The target is an HTH araC/xylS-type domain-containing protein from Hyphomicrobiales.

Target sequence: MIEQASAGTSLQAARRLIEANVPEPDLGPEFLCQRLGMSRAKLYRLFEPIGGVGAYIQQRRLTRAYHALTDPAQAHLYVGIIATRCGFGSASVFSRAFRQAFGLSPTDLRATHHHPDADNTNHADDNAFTSMRRQLLGMGAGRG

Starting binder sequence: MKKKERMIRILLRKIDRKERILKKYRKKAKETSDPVLKQFYDDKVIILGARFHSKMQKEIRKAKKLD

A model of the two together, with the target as the first chain:
């Protein structure tokens, strides 16, 4: 008797498997279907609300790369090493996708961002916006 | 009133608007019970937050050049 998980349980299993395998270049629909024992049609249905499993995987890779680029403990790693660790097979593909999502190159992001506030937790204030307000208010206050 | 003071007020207003957009996505992430949709909104906050920061830093640098 084959026990089939509910849609919620199957989605959680797919999400967990994606998170554990972001560095793997082979992560994709076929990888997931094999490991989860589900059809492509079912997999695509699970991720349809956010534009598909492929789009979700790319967003997870890009966000993990963002965290690595802004992590002081990883400041010594070449950008290409971070791209590889996030599952990108080509530095040029990575750079283009990153620029499209974040609006600047990975190298530029690292050069301008050396603060630990890149980790946007729900209990922490957005230090970047606070800092920008402080900069602007300081420009006005210097009239004395 | 100097041109620079007017620009500072405009940029502060822009910063407030962008922060409100991020708060909206954070609220959507908290309100959904779908873990994939929650992750999707959480990622949007990170991506848009970084994009907004980069854009606003450019604007601030331009404002610093005003005499």
């Amino acid at each position: 008797m084959i026990e089939q998980a509910s849609a919620g349980t199957s989605l959680q299993a797919a999400r967990r498997l994606i998170e554990a395998n972001v560095p793997e270049p082979d992560l994709g629909p076929e990888f997931l279907c094999q490991r989860l024992g589900m059809s492509r049609a079912k997999l695509y249905r699970l991720f349809e609300p956010i534009g598909g499993v492929g789009a979700y995987i790319q967003q997870r890779r890009l966000t993990r790369a963002y965290h690595a680029l802004t992590d002081p403990a990883q400041a010594h790693l070449y950008v290409g090493i971070i791209a590889t660790r996030c599952g990108f097979g080509s530095a040029s593909v990575f750079s283009r996708a990153f620029r499209q999502a974040f609006g600047l190159s990975p190298t530029d992001l690292r050069a301008t961002h050396h603060h630990p506030d890149a980790d946007n937790t729900n209990h922490a204030d957005d230090n970047a916006f606070t800092s920008m307000r402080r900069q602007l208010l300081g420009m006005g206050a210097g009239r004395g | 009133m100097k041109k620079k003071e007017r620009m500072i007020r405009i940029l502060l207003r822009k910063i407030d608007r962008k922060e409100r957009i991020l708060k909206k996505y954070r609220k959507k992430a908290k309100e959904t019970s779908d873990p994939v949709l929650k992750q999707f909104y959480d990622d949007k906050v990170i991506i848009l937050g970084a994009r907004f920061h980069s854009k606003m830093q450019k604007e601030i640098r331009k404002a610093k050049k005003l005499d």

All structures and binding outcomes here are computed, not measured in experiments.

What happens when the starting design, the first incumbent, takes the mutations I15N/K18H/R51Y/I60Y?

Result: The variant is level with the incumbent by the score and is not kept. In the binder's first helix, N15 gives up isoleucine's contact with target R133 but hydrogen-bonds to the backbone of target F129, while H18 settles against that ring. In the second helix, Y51 exchanges arginine's hydrogen bonds to the backbone of target Q100 and A101 for packing along target A101, F102 and G103. Y60 trades target L136 for Q135 and M139. These gains and losses may cancel.

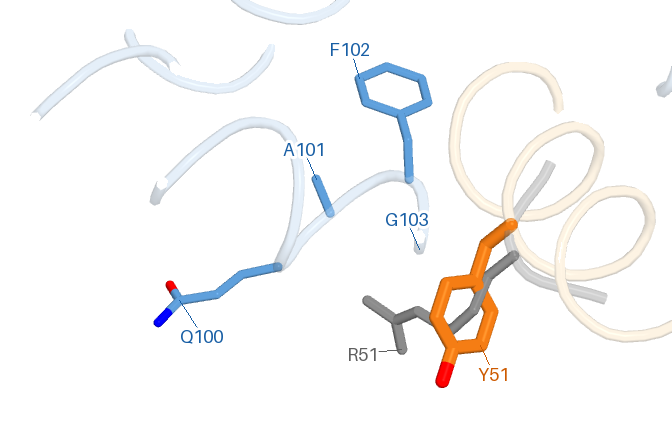
R51Y beside target Q100, A101, F102 and G103, with the old side chain gray, the new one orange and the target's residues blue. Here and below, any dashes link polar atoms that lie close in one sampled model; the text goes by what most predictions agree on, which may be fewer bonds.

How does the binder respond to K2I/K4R/Q39Y?

Result: The combination is predicted to be harmful. Binder Q39, in the second helix, lies against target Y56 and R60, and the larger tyrosine leaves both for target R15. In the first helix, R4 hydrogen-bonds to the backbone of target M139 but brings its positive charge near target R143. Either the lost packing or the repulsion could be responsible. Binder position 2 stays out of steady contact.

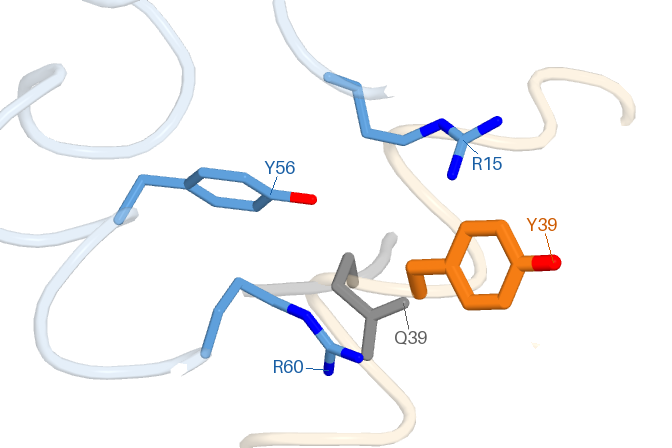
Q39Y with target R15, Y56 and R60.

What does P35G/F40Y/K44Q do to the second helix's fit?

Result: These mutations are predicted to be harmless but bring no gain, so the incumbent stays. Binder Y40 rests on target I50 and Q59 as phenylalanine does, and position 35 only grazes the target with either residue. Binder Q44 adds a hydrogen bond to target Q59, while binder R51 loses one to the backbone of target Q100.

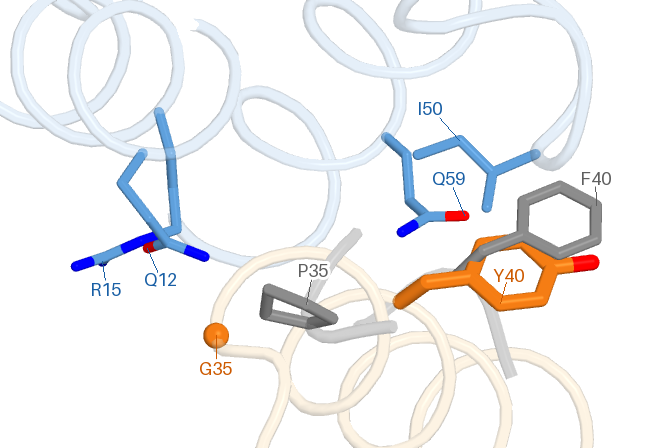
F40Y and P35G with target Q12, R15, I50 and Q59.

Where does I8S/D34V/S54L/M56D leave the design?

Result: It ties by the score, and the incumbent remains. In the first helix, S8 replaces hydrophobic contact with target L136 and M139 by a hydrogen bond to the backbone of target L136. In the second, L54 extends beyond target L104 to L109 and T112, and D56 still meets target M132. Binder loop residue 34 remains marginal. The wider reach of leucine may offset what serine gives up.

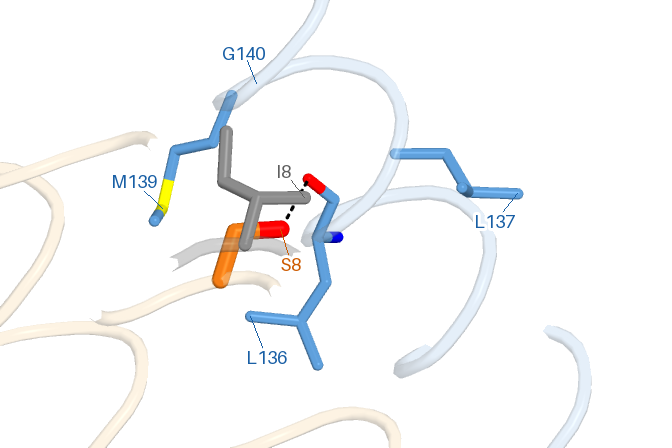
I8S with target L136, L137, M139 and G140.

What is the effect of E19D/V36I/I46R/S54K?

Result: The variant is far inferior by the score. It has no reliable modelled placement, so only the old contacts offer clues. Binder E19, in the first helix, forms a salt bridge with target R133 that a shorter aspartate might struggle to make. In the second helix, V36 sits among target L11, F47 and Y56, I46 against target T63 and Y66, and S54 against target L104. Extra bulk or positive charge could disturb these largely nonpolar patches, but no single cause can be identified.

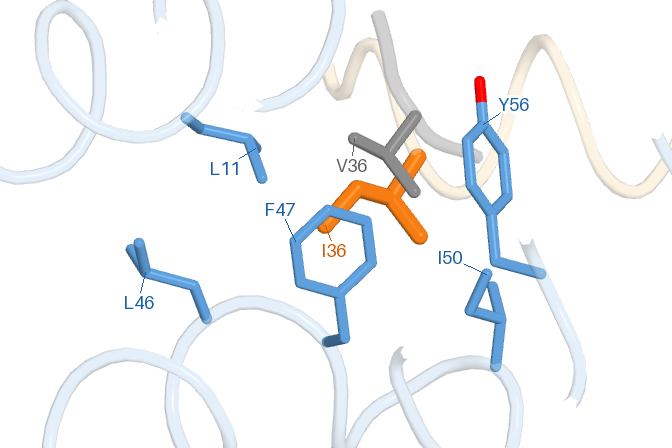
V36I, with the variant laid onto the earlier design's pose, among target L11, L46, F47, I50 and Y56.

How does E5D/I15R/R51I/M56V compare with the incumbent?

Result: It is predicted to be very harmful, and the binder shifts on the target. Binder I15 spans target F129, M132 and R133, whereas arginine retains only F129, perhaps because its charge suits neither the methionine nor the target's own arginine. Binder V56 scarcely reaches target M132, and binder L12 loses target R133 and L136. I51 gives up the backbone hydrogen bonds, though Y51 does so too in a variant that ties. Binder position 5 makes no steady contact.

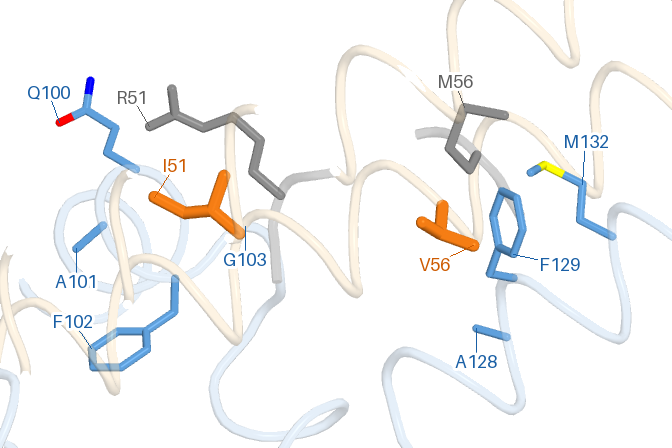
R51I and M56V with target Q100 to G103, A128, F129 and M132.

What follows from F40Y/S54V/K64R/L66M?

Result: This variant is superior by the score and becomes the incumbent, carrying all its mutations forward. Along the second helix, Y40 keeps target I50 and Q59 and adds a hydrogen bond to Q59 through its own backbone. V54 offers target L104 a nonpolar partner in place of serine, and R64 stays on target M139. Binder M66, in the tail, has no steady contact. Elsewhere, binder F52 now engages target F129 and M132, and binder I60 reaches target Q135. Closer seating may explain the gain, but F40Y also appears in an earlier tie, and no mutation can take sole credit.

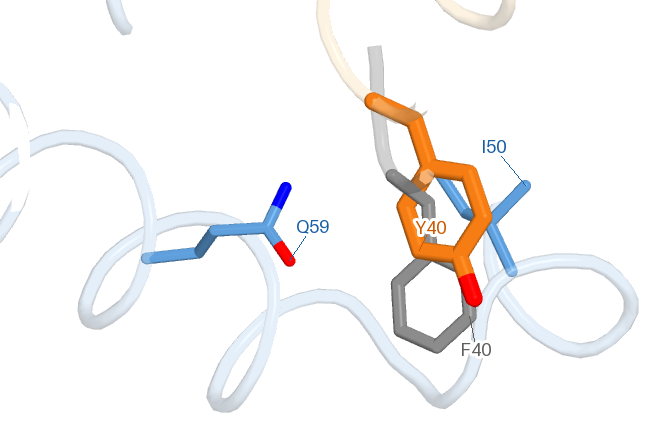
F40Y with target I50 and Q59.

How does the new incumbent fare with L11Y/R26K/R51E/R64Y?

Result: The score places the variant far below it. Binder E51 still touches target F102 but cannot donate arginine's hydrogen bonds, and its negative charge may be unwelcome near the backbone oxygens of target Q100 and A101. In the first helix, K26 swaps a hydrogen bond to the backbone of target A124 for a salt bridge with target D126. Binder Y11 and Y64 retain target L136 and M139, respectively. The contacts do not readily explain so large a drop.

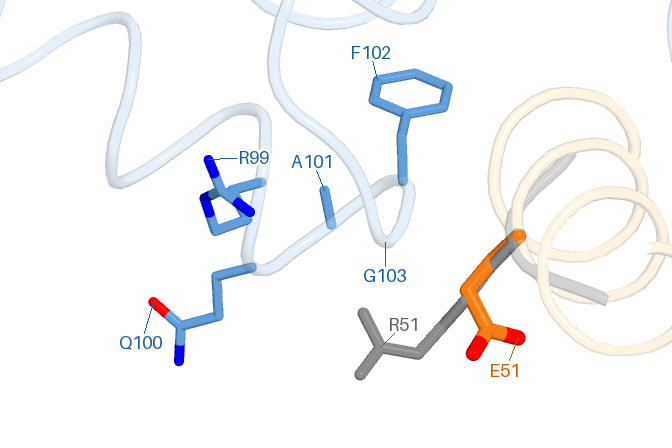
R51E with target R99, Q100, A101, F102 and G103.

What comes of D16M/E19Y/H53N/Q57R?

Result: The set is predicted to be strongly harmful. Binder D16 and E19, a turn apart on the first helix, both form salt bridges with target R133, and neither uncharged replacement can do so. Y19 ends the like-charge pairing with target D126 and hydrogen-bonds to it, apparently too little compensation. On the second helix, R57 gains contact with target M132 as N53 and F52 withdraw from it. Leaving target R133 without its acidic partners is a plausible cause.

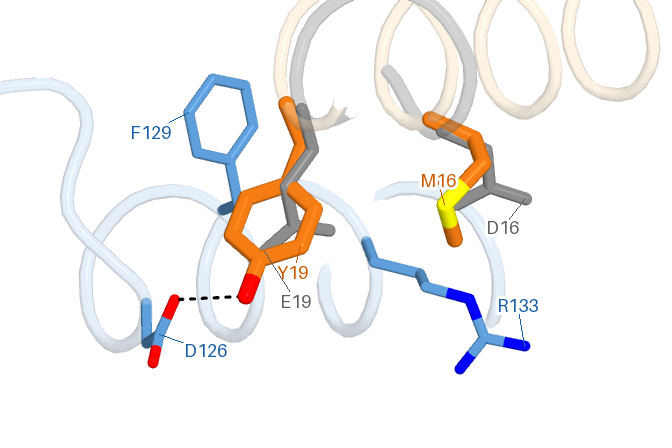
E19Y and D16M with target D126, F129 and R133.

What does the score make of E19Y/R26K/A50R/F52L?

Result: The variant is inferior. Binder Y19 again trades the salt bridge with target R133 for a hydrogen bond to target D126, which K26 also engages. Binder D16 is left intact this time, possibly limiting the damage. In the second helix, R50 keeps target Y66 and F102, hydrogen-bonds to the tyrosine and reaches target L109. However, the smaller L52 holds only target F129, and binder I15 also loses target M132. New polar contacts seem not to repay these losses.

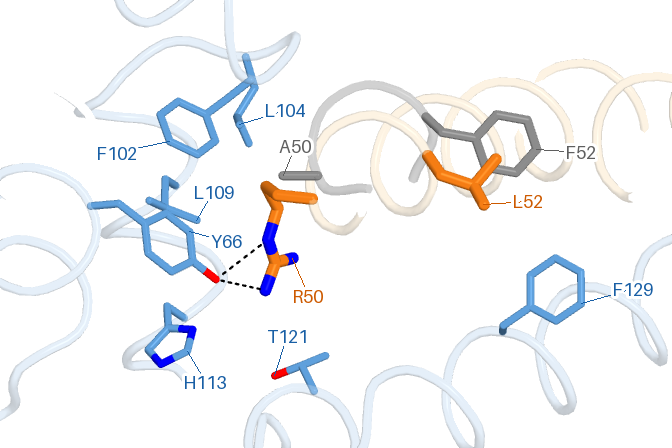
A50R and F52L with target Y66, F102, L104, L109, H113, T121 and F129.

How is the interface affected by L12Y/G49H/Q57H?

Result: A harmful effect is predicted. Binder Y12, in the first helix, preserves leucine's contacts with target R133 and L136 and adds hydrogen bonds to the backbone of target R133 and L137. In the second helix, H57 has no steady partner, while H49 puts a ring against target F129 where glycine has no side chain. Binder F52 loses both target F129 and M132, so the histidine at 49 may be crowding out a more useful ring.

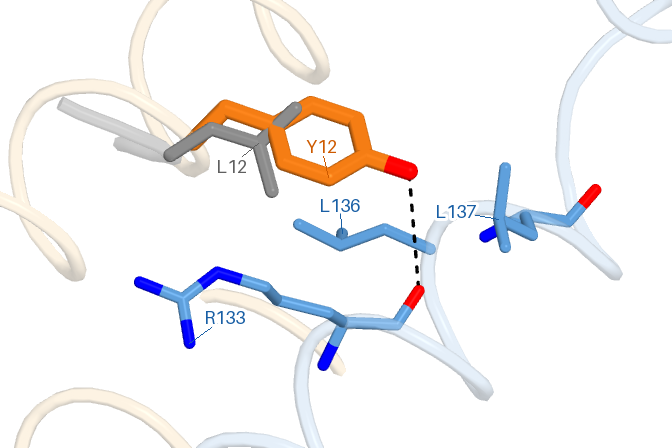
L12Y with target R133, L136 and L137.

What happens with L11G/R26M/F52M?

Result: By the score, the variant is inferior to the incumbent. Glycine at binder position 11 removes the side chain touching target L136 and may loosen the first helix. M26 cannot make arginine's hydrogen bond to the backbone of target A124. Binder M52 keeps target F129 but loses M132, as leucine does, and binder I15 slips off target M132 and R133. Thinner packing across this patch probably contributes.

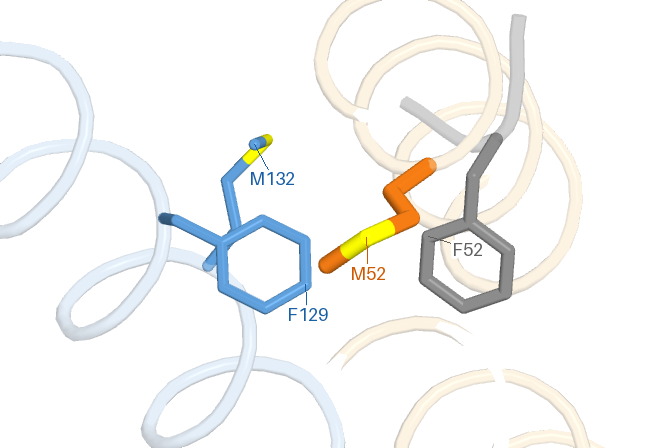
F52M with target F129 and M132.

Where does R26L/I47L/R51Q rank?

Result: It is greatly inferior by the score. Binder L26 has no steady target contact. In the second helix, L47 still meets target A101 and F102, and Q51 keeps target F102 and the hydrogen bond to the backbone of target A101, losing the one to Q100. Binder Y40 also loses its backbone hydrogen bond to target Q59. Leucine's different branching might alter how the helix sits, but these modest changes leave the size of the drop unexplained.

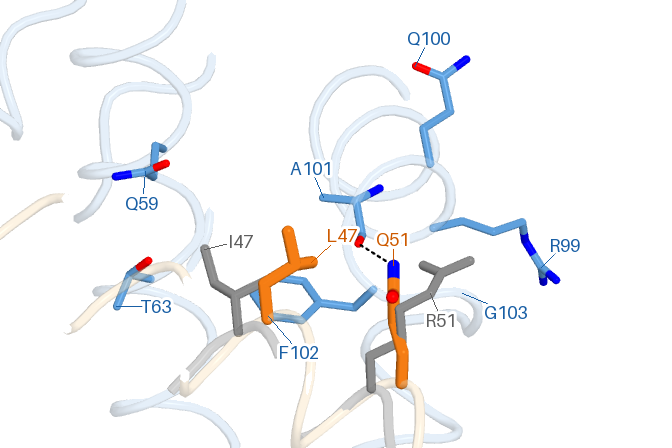
R51Q and I47L with target Q59, T63 and R99 to G103.

What does I8M/F52I/I60M bring?

Result: Although every residue stays hydrophobic, the combination is predicted to be harmful. Binder M8 moves from target L136 and M139 to G140. Binder I52 and M60 both let go of target M132, and binder I15 loses target F129, M132 and R133. The pattern suggests that this patch needs particular shapes as well as nonpolar surface.

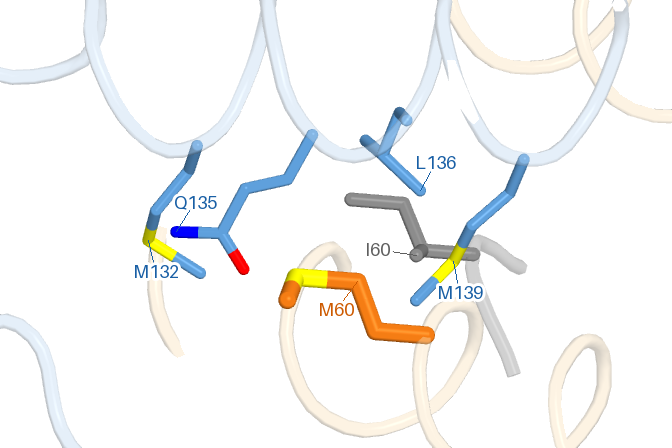
I60M with target M132, Q135, L136 and M139.

How does the design respond to P35G/R51A/H53E?

Result: The mutations are predicted to be helpful, and all are carried into a new incumbent. Binder E53 leaves target M132, hydrogen-bonds to target T121 and rests against target A128, giving the second helix a polar link to a target loop. Binder A51 keeps target F102 without arginine's backbone hydrogen bonds, which therefore appear dispensable. G35 gives up proline's packing against target Q12 and R15, and also occurs in an earlier tie. The changes at 51 and 53 are likelier contributors, but they are not separated.

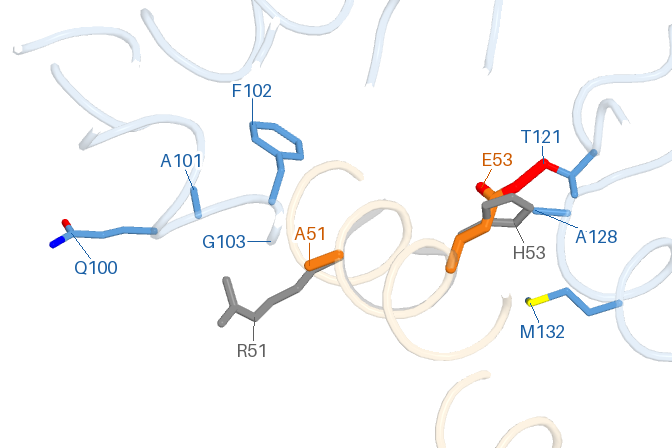
R51A and H53E with target Q100 to G103, T121, A128 and M132.

What difference does K14M/D42N/A50V make?

Result: The score is about unchanged, so the mutations are not kept. Binder positions 14 and 42, in the first and second helices, have no steady target contact before or after. V50 touches target Y66 and F102 just as alanine does, suggesting that these rings can accommodate a slightly larger nonpolar group.

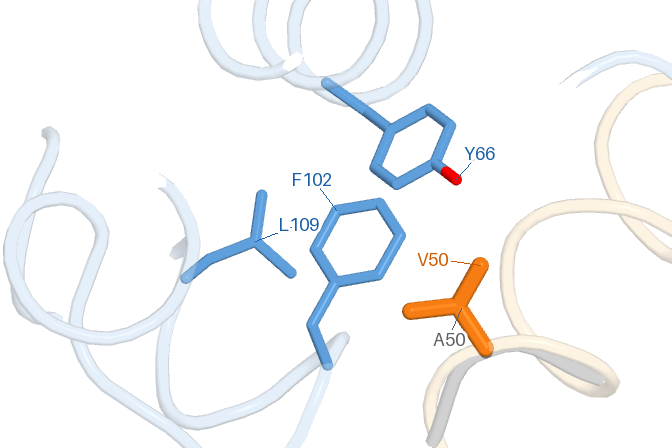
A50V with target Y66, F102 and L109.

How does the second helix fare with Y40R/I47E/A51K/Q57I?

Result: The prediction is of severe harm. Binder R40 abandons target I50 and Q59 and lies near the like charge of target R15. E47 loses isoleucine's contacts with target Q59, A101 and F102, and K51 leaves target F102 too. Binder I57 finds target T112, but binder V36 and Q39 come away from target Y56. Charged groups probably make poor substitutes at these packing positions.

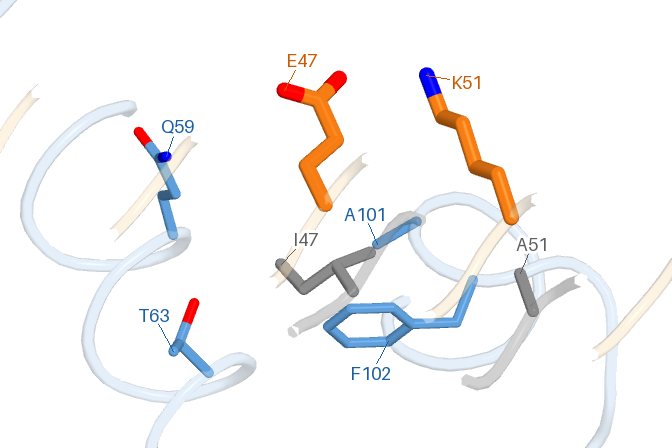
I47E and A51K with target Q59, T63, A101 and F102.

What is the outcome of L11F/D43Q/A50V/E53M?

Result: This variant proves far inferior by the score. Binder D43, in the second helix, forms a salt bridge with target R60 and hydrogen bonds with target Q59 and T63. Neutral glutamine loses these, although it bonds to the backbone of target R60. Binder M53 lies against target A128 and F129 but forfeits the hydrogen bond to target T121. Binder F11 retains target L136, and A50V is tolerated in an earlier variant, so the lost polar links are the leading suspects.

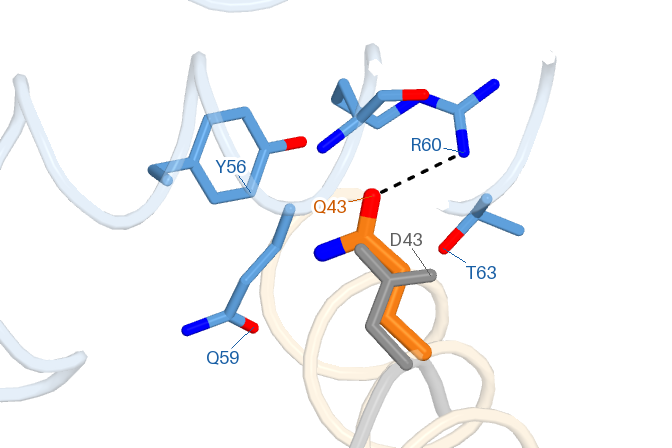
D43Q with target Y56, Q59, R60 and T63.

What results from I15L/D16W/A51S/Q57D?

Result: The variant is predicted to be harmful, and the incumbent stands. Binder L15 preserves contact with target F129, M132 and R133, and S51 stays on target F102. Binder W16 gives up the salt bridge with target R133 and finds no steady partner, D57 loses only faint contacts, and binder F52 parts from target M132. As with D16M, the missing acid is a likely contributor.

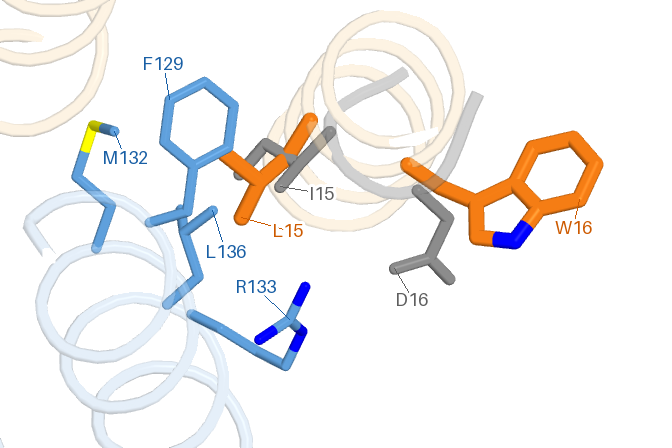
I15L and D16W with target F129, M132, R133 and L136.

The best design overall carries P35G/F40Y/R51A/H53E/S54V/K64R/L66M. It is superior to the start by the score, and its interface is predicted with confidence.

Final binder sequence: MKKKERMIRILLRKIDRKERILKKYRKKAKETSDGVLKQYYDDKVIILGAAFEVKMQKEIRKARKMD

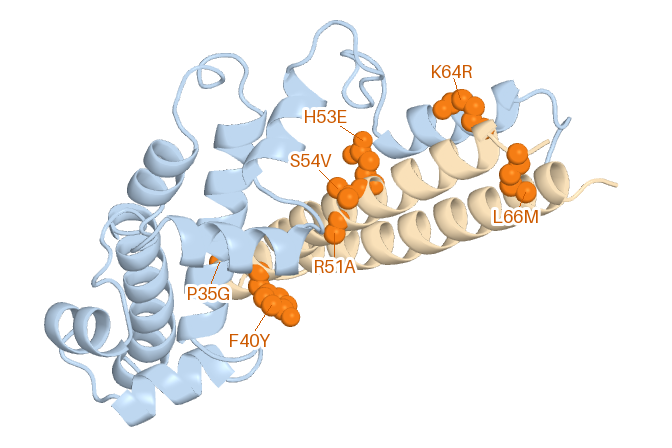
The whole final complex, with the target pale blue, the binder pale orange and the side chains that differ from the start as orange spheres.

The predictions favor a binder that sets acidic residues against two target arginines: D16 and E19 against target R133, and D43 against target R60. Every variant that breaks one of these salt bridges ranks lower, though always alongside other mutations. Binder E53, bonded to target T121, and R26, which reaches the target backbone in the modelled structures, also look worth keeping.

Around these links, the predictions favor well-fitted nonpolar side chains. Binder I8, L11, L12, I15, F52 and I60 cover the patch formed by target F129, M132, L136 and M139, and every replacement for phenylalanine at 52 accompanies a decline. Along the second helix, V36 and Q39 meet target Y56, an aromatic residue at 40 meets target I50 and Q59, and I46 and I47 meet target Y66 and F102, respectively. Small residues suit binder positions 50 and 51 beside those rings, and valine suits position 54 against target L104.

The predictions argue against placing positive charge near target arginines, putting charged side chains at binder positions 15, 40 or 47, and adding bulk at 39 or 49 that may displace existing contacts. A new hydrogen bond is not enough to make a design better when the established salt bridges or packing are lost with it.